A binder at this site has to cover greasy side chains and an exposed strand edge while living beside many charges, both acidic and basic. The target is an archaeal HTH arsR-type domain-containing protein, and the binder is a nanobody, numbered sequentially along its chain. Every structure and change in binding here is computed, not measured.

Target: MKHKINISQLKKYDINQKIITALADSESRSILFSIIRKGKTATDLSESLKIPLSSVYKKLSDLEDLALILVEKYMISEKGRRFKTYRSRITKAEIIIKKLEPTLRLYGK

Starting nanobody: EVQLVESGGGLVQAGESLRLSCAASGSIFNYPDLGWYRQPPGKQREGVAAIGLVGFTFYAESVKGRFAISKANAKNTVYLQMNSLRPEDTAVYYCKVSRLKAEYWGQGTQVTVSS

Predicted structure:
């Protein structure tokens, strides 16, 4: 990202800041990197990562809004209950802070 | 609020190609999650390809290298190019856009691949 700013760059910068903020959260990182290779439900994540289920849902919502994850499958249980599996869209993130404006690089699969 | 209309489905032979289009009634510029899902007969709806604001894509392993997602912001349209089609690609294909947990879906378009 260059020093020049226009309306498109301002919108991109705002999104980059939100992604950097999300990646600063250890629980969000744990969720993100645990679903790179295999999709998991919110319940799976809560149990395996020892994160309260309500927190898992909130962080999944935030990560989905940033397009860092997606819903992999829309599922229906034997009792008709709807649930989702989630999968990461990235495999690695690099954040470099040298000056006022951090550099963010995201790597896909 | 946005309305989505898919087109381009049909019956094809294995090895052939199809291009699906998803026309949106409003701007999709600010939607972080634009994508294609499919529901094979008797199975759950699954993600096929996605493209977002930051520009990189996601593909299901079963379609990687054969399918390509793209968007034309000026036309409010998302595309799915499907090459080297196989019978297991047979499904109803859905366009999806989502933002702030709101999900918008098209009506679906049938793709049938015969051997």
């Amino acid at each position: 990202m260059k020093h020049k700013i226009n309306i498109s760059q301002l919108k991109k910068y705002d999104i980059n800041q939100k992604i950097i903020t999300a990646l600063a959260d250890s629980e969000s990182r744990s969720i993100l990197f645990s679903i790179i290779r295999k999709g998991k439900t919110a319940t799976d994540l809560s149990e395996s990562l020892k994160i309260p289920l309500s927190s898992v849902y909130k962080k999944l919502s935030d990560l989905e809004d940033l397009a860092l994850i997606l819903v992999e499958k829309y599922m229906i249980s034997e009792k008709g209950r709807r649930f989702k599996t989630y999968r990461s869209r990235i495999t690695k993130a690099e954040i470099i802070i040298k000056k006022l404006e951090p550099t963010l690089r995201l790597y896909g699969k | 609020e946005v309305q989505l209309v898919e087109s381009g489905g049909g019956l094809v032979q294995a090895g052939e190609s199809l291009r699906l289009s998803c026309a949106a009634s409003g701007s999709i510029f600010n939607y972080p999650d634009l994508g294609w899902y499919r529901q094979p007969p008797g199975k759950q709806r699954e993600g096929v390809a996605a493209i977002g604001l930051v520009g990189f894509t996601f593909y299901a392993e079963s379609v990687k290298g054969r399918f390509a997602i793209s968007k034309a912001n000026a036309k409010n349209t998302v595309y799915l190019q499907m090459n080297s089609l196989r019978p297991e690609d047979t499904a109803v294909y859905y366009c999806k856009v989502s933002r702030l947990k709101a999900e918008y879906w098209g009506q679906g378009t049938q793709v049938t691949v015969s051997s």

Each mutant is compared with the parent sequence, the best design so far. Mutations are always in the binder.

## Mutant 1

Q: V54 in CDR2 grazes the target's I19. Is the binder predicted to bind better with V54->F?

A: No, much worse. The model cannot place the mutant reliably. The ring may be hard to accommodate in this version of the loop.

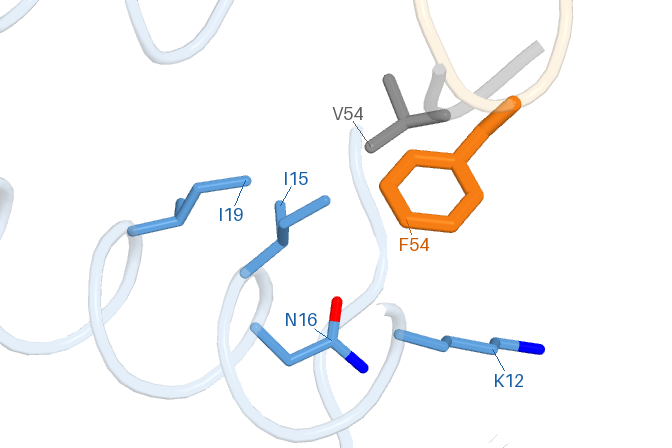
V54->F near target K12, I15, N16 and I19, with the old side chain gray, the new one orange and target residues blue. Here and below, any dashes link polar atoms that lie close in one sampled model; only those that persist from model to model count as bonds in the text.

## Mutant 2

Q: In CDR1, F29 rests on target K11, and D33 pairs with target R89 near target E64. In CDR2, F56 lies against target R89, I90 and L106. Identify the predicted impact of F29->Y/D33->Y/F56->A.

A: Predicted binding strength decreases sharply, and no dependable pose emerges. Losing a salt bridge and a large hydrophobic side chain could both matter, but their effects cannot be separated.

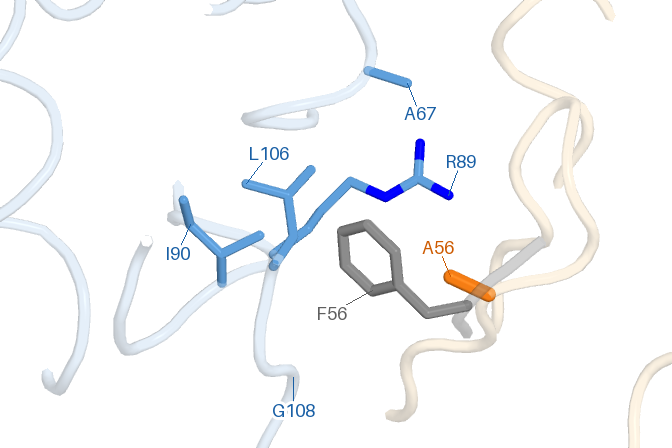
F56->A, overlaid on the parent's pose, near target R89, I90 and L106.

## Mutant 3

Q: A50 in CDR2 skims target L70 and R89. In CDR3, R99 brushes target D65 and K101 meets target S61. Should I worry about A50->D/R99->D/K101->R?

A: Yes, binding is predicted to worsen greatly, with no trustworthy pose. Acids beside the target's L70 and D65 are plausible culprits, though neither is tested alone.

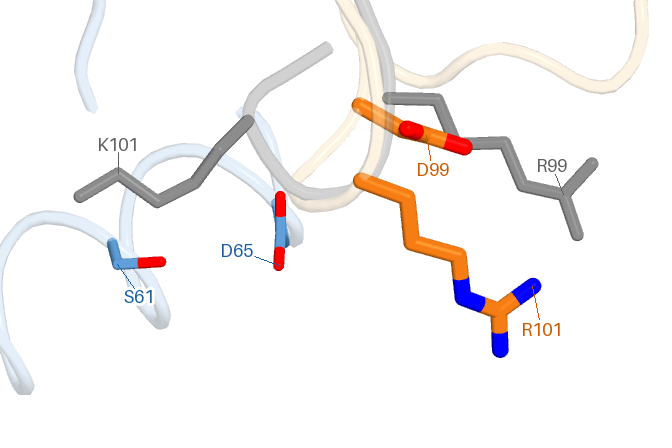
K101->R and R99->D, overlaid on the parent's pose, near target S61 and D65.

## Mutant 4

Q: I'm planning F56->I, replacing the ring that contacts target R89, I90 and L106. What happens to predicted binding?

A: It increases. I56 keeps the same partners, although the binder's F58 loses target R87. A smaller aliphatic side chain may fit this patch more comfortably. The mutant becomes the parent sequence.

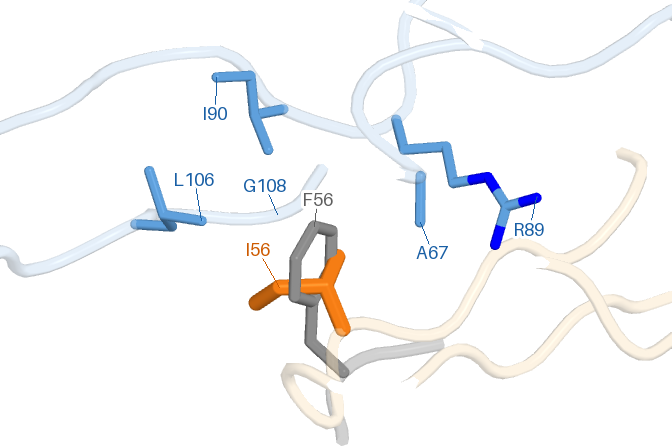
F56->I near target R89, I90 and L106.

## Mutant 5

Q: The binder's V54 now sits against target I15. Does the model favor V54->F in this background?

A: No, it fares much worse. F54 reaches target I15, I19 and L106, which looks like a good hydrophobic match, so the contacts do not explain the loss.

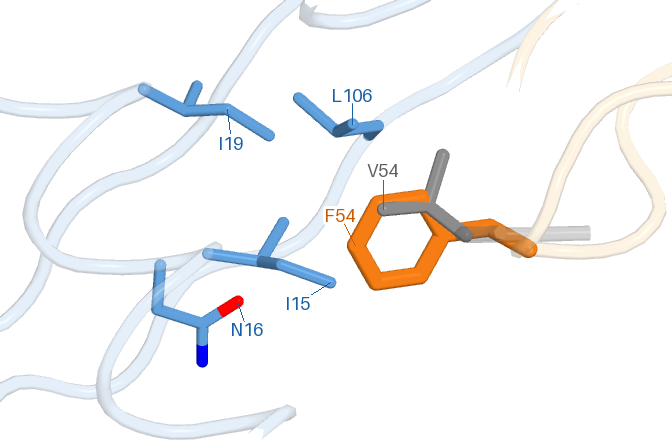
V54->F near target I15, I19 and L106.

## Mutant 6

Q: F58 in CDR2 leans on target L70. Identify the predicted impact of F58->W.

A: Predicted binding strength increases. W58 touches target L70 and R87, and the binder's E61 gains a salt bridge to R87, while its I56 loses target R89. The broader ring probably suits a leucine flanked by arginines. This mutation is carried forward.

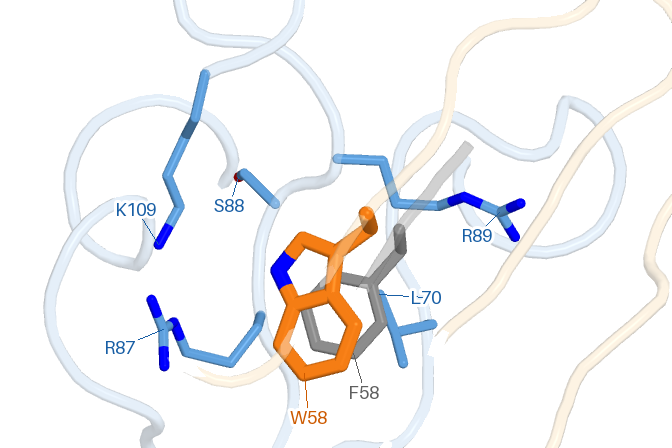
F58->W near target L70, R87 and R89.

## Mutant 7

Q: P32 in CDR1 grazes target D65 and A67, D33 pairs with target R89, and K96 in CDR3 hydrogen-bonds to target Y74. Might P32->Y/D33->E/K96->I wreck binding?

A: Yes, a severe loss is predicted, and the pose becomes uncertain. Isoleucine cannot make the lysine's hydrogen bond, but either CDR1 mutation could also be responsible.

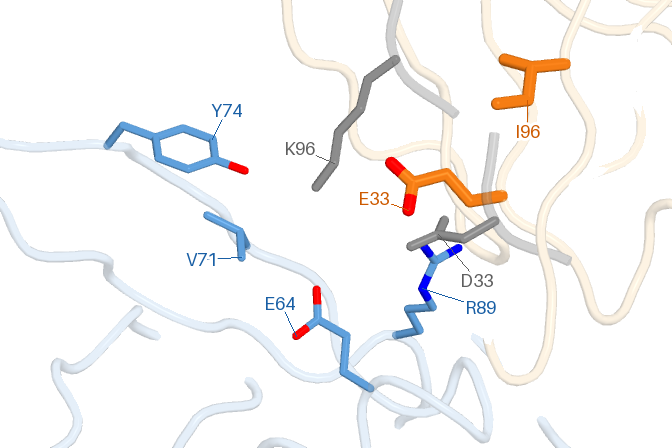
D33->E and K96->I near target E64, Y74 and R89.

## Mutant 8

Q: The binder's P32 skims target D65 and A67, its V54 has no lasting contact, and its I56 touches target L106. What should happen if I introduce P32->A/V54->F/I56->L?

A: Predicted binding increases. A32 makes no consistent contact, F54 nestles among target K12, I15, I19 and L106, and L56 spans target L106, Y107 and G108. The binder's Y31, D33 and L53 gain contacts with target S8, A67 and I15, respectively, while its K101 and E103 lose polar links.

F54 fared badly in mutants 1 and 5, so its value seems to depend on context. A32, L56 or the inherited W58 may let the loops settle differently. All three mutations join the parent sequence.

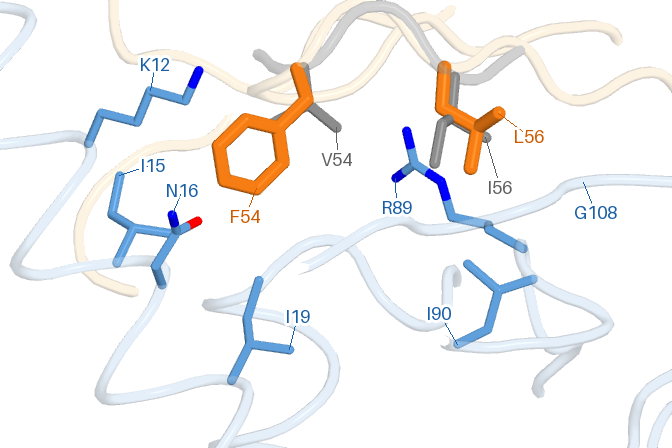
I56->L and V54->F near target K12, I15, I19, I90 and G108.

## Mutant 9

Q: The binder's R99 now lies near a like charge, target K11. Is binding predicted to improve with R99->E?

A: No, it is far worse, with no reliable placement. Simple pairing with K11 would suggest the opposite. Perhaps the acidic patch around target D65 repels the added negative charge, which would also fit mutant 3.

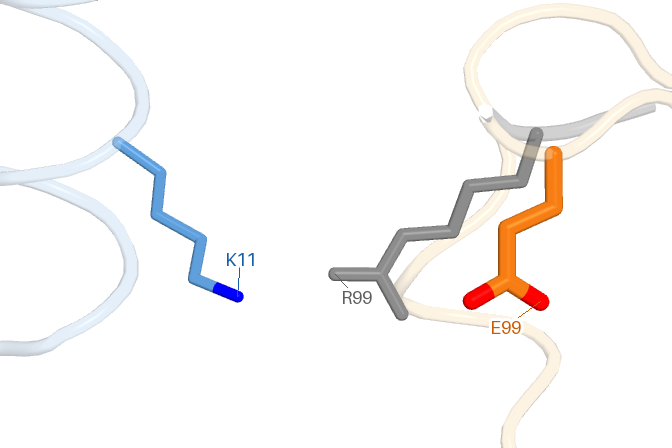
R99->E, overlaid on the parent's pose, near target K11.

## Mutant 10

Q: G52 in CDR2 lightly touches target A67 and R89. Identify the predicted impact of G52->P.

A: Predicted binding strength falls steeply, and the model finds no convincing pose. This spot may need glycine's small size or backbone freedom.

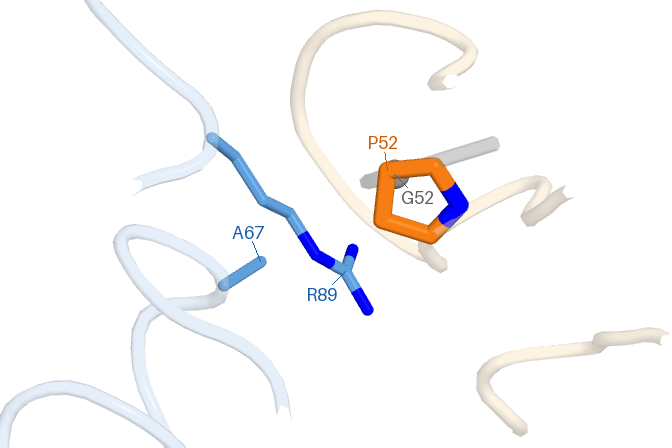
G52->P near target A67 and R89.

## Mutant 11

Q: E103 in CDR3 sits near another acid, target E64. Should I worry about E103->D?

A: No, it seems to leave predicted binding alone. D103 is still close to E64, so any repulsion probably persists. The parent sequence keeps E103.

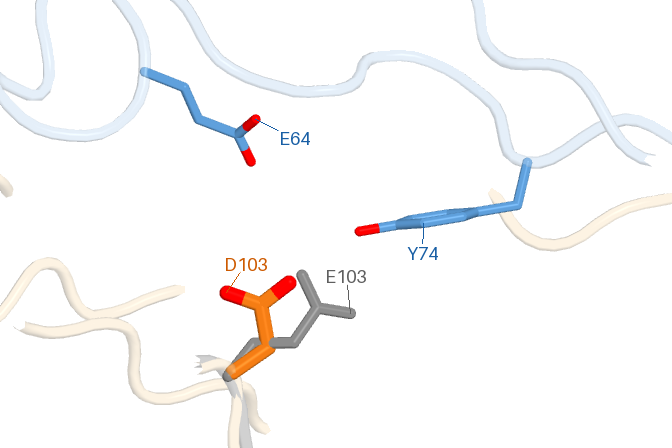
E103->D near target E64 and Y74.

## Mutant 12

Q: I'm planning W58->D, where the binder's ring now covers target L70 and R89. What does the model expect?

A: Binding is predicted to drop heavily, with no settled pose. Despite the nearby arginines, a small acid probably cannot replace an aromatic cover for L70.

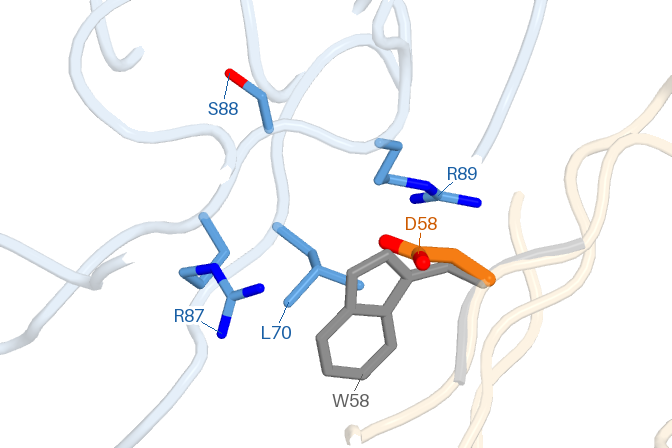
W58->D, overlaid on the parent's pose, near target L70, R87 and R89.

## Mutant 13

Q: The binder's D33 touches target A67 and pairs with R89, and its G52 grazes both. Its K101 pairs with target D62 and contacts D65. Is D33->V/G52->K/K101->R predicted to bind better?

A: No, much worse, and the pose is unresolved. A long cation replacing glycine beside target R89 is a likely problem, though it is not isolated.

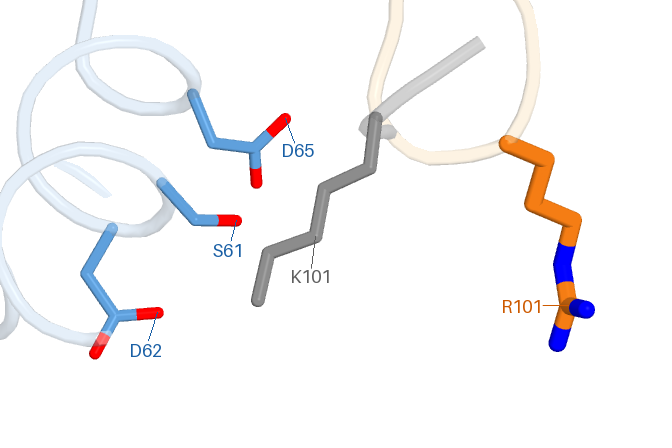
K101->R, overlaid on the parent's pose, near target S61, D62 and D65.

## Mutant 14

Q: The binder's D33 meets target A67 and R89, I51 in CDR2 brushes R89, and K96 bonds with target E64 and Y74. Identify the predicted impact of D33->V/I51->D/K96->R.

A: Predicted binding strength decreases. R96 preserves both bonds and D51 still just reaches R89, but V33 retains only A67. Elsewhere, the binder's L56 and K101 gain polar links, while its F54, W58 and K64 lose contacts. The missing salt bridge to R89 may contribute, as may the new charge at 51.

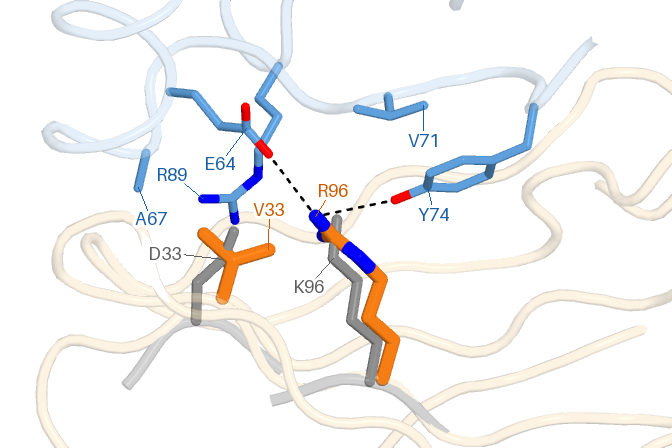
K96->R and D33->V near target E64, A67, Y74 and R89.

## Mutant 15

Q: The binder's L56 lies along target L106, Y107 and G108. Might L56->E wreck binding?

A: Yes, the predicted loss is large, and no credible pose remains. Phenylalanine, isoleucine and leucine are all accommodated here, so placing a charge against this hydrophobic patch is probably costly.

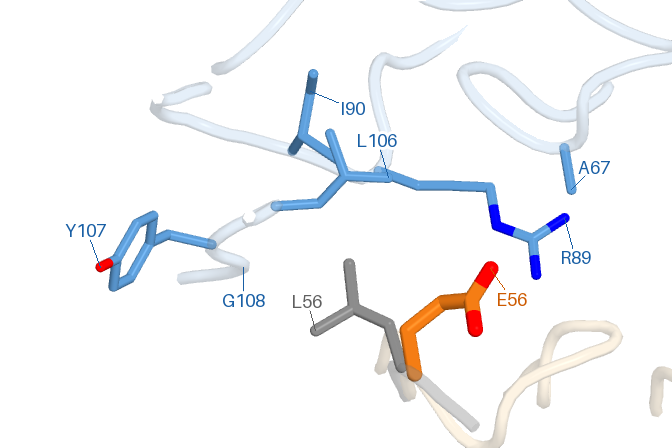
L56->E, overlaid on the parent's pose, near target L106, Y107 and G108.

## Mutant 16

Q: Y31 in CDR1 touches target S8 and K11 and hydrogen-bonds to the S8 backbone. What happens to predicted binding if I introduce Y31->T?

A: It stays about the same. T31 makes no persistent contact, and the binder's R99 is no longer close to target K11. The tyrosine's contacts may be worth little, or reduced repulsion may offset their loss. The parent sequence is unchanged.

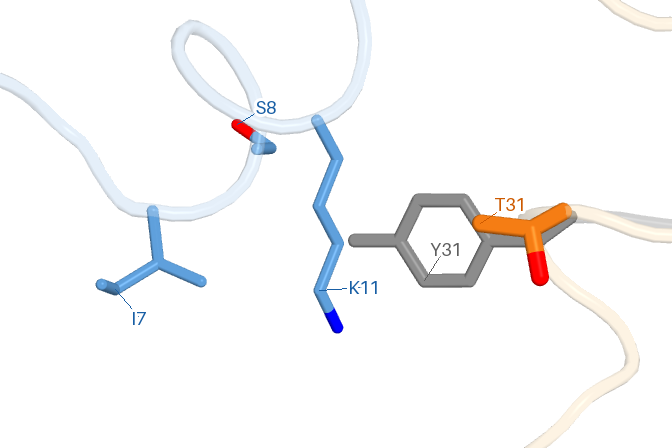
Y31->T near target I7, S8 and K11.

## What this target wants

The best design is mutant 8, carrying P32->A/V54->F/F56->L/F58->W relative to the start. It is predicted to bind far better, with a confidently modelled interface.

Final sequence: EVQLVESGGGLVQAGESLRLSCAASGSIFNYADLGWYRQPPGKQREGVAAIGLFGLTWYAESVKGRFAISKANAKNTVYLQMNSLRPEDTAVYYCKVSRLKAEYWGQGTQVTVSS

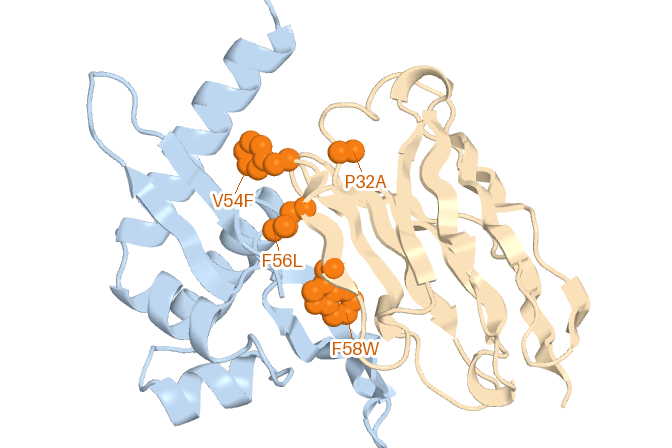
The final complex, with the target pale blue, the binder pale orange and side chains that differ from the start as orange spheres.

The predictions favor a hydrophobic CDR2: an aliphatic residue at 56 against target L106, and tryptophan at 58 over target L70. Phenylalanine at 54 covers target I15 and I19, but is favored only in the design that also has A32, L56 and W58.

Around this core, the best design pairs its D33 and E61 with target R89 and R87, and its K96 and K101 with target E64 and D62. Framework residues Y37, R45 and G47 hydrogen-bond to the target strand from V71 to Y74, though no mutant tests them.

Binder positions 31 and 103 tolerate the substitutions tried. The predictions argue against acids at 56, 58 and 99, and against proline in place of G52, even where a nearby target charge makes an acid look tempting.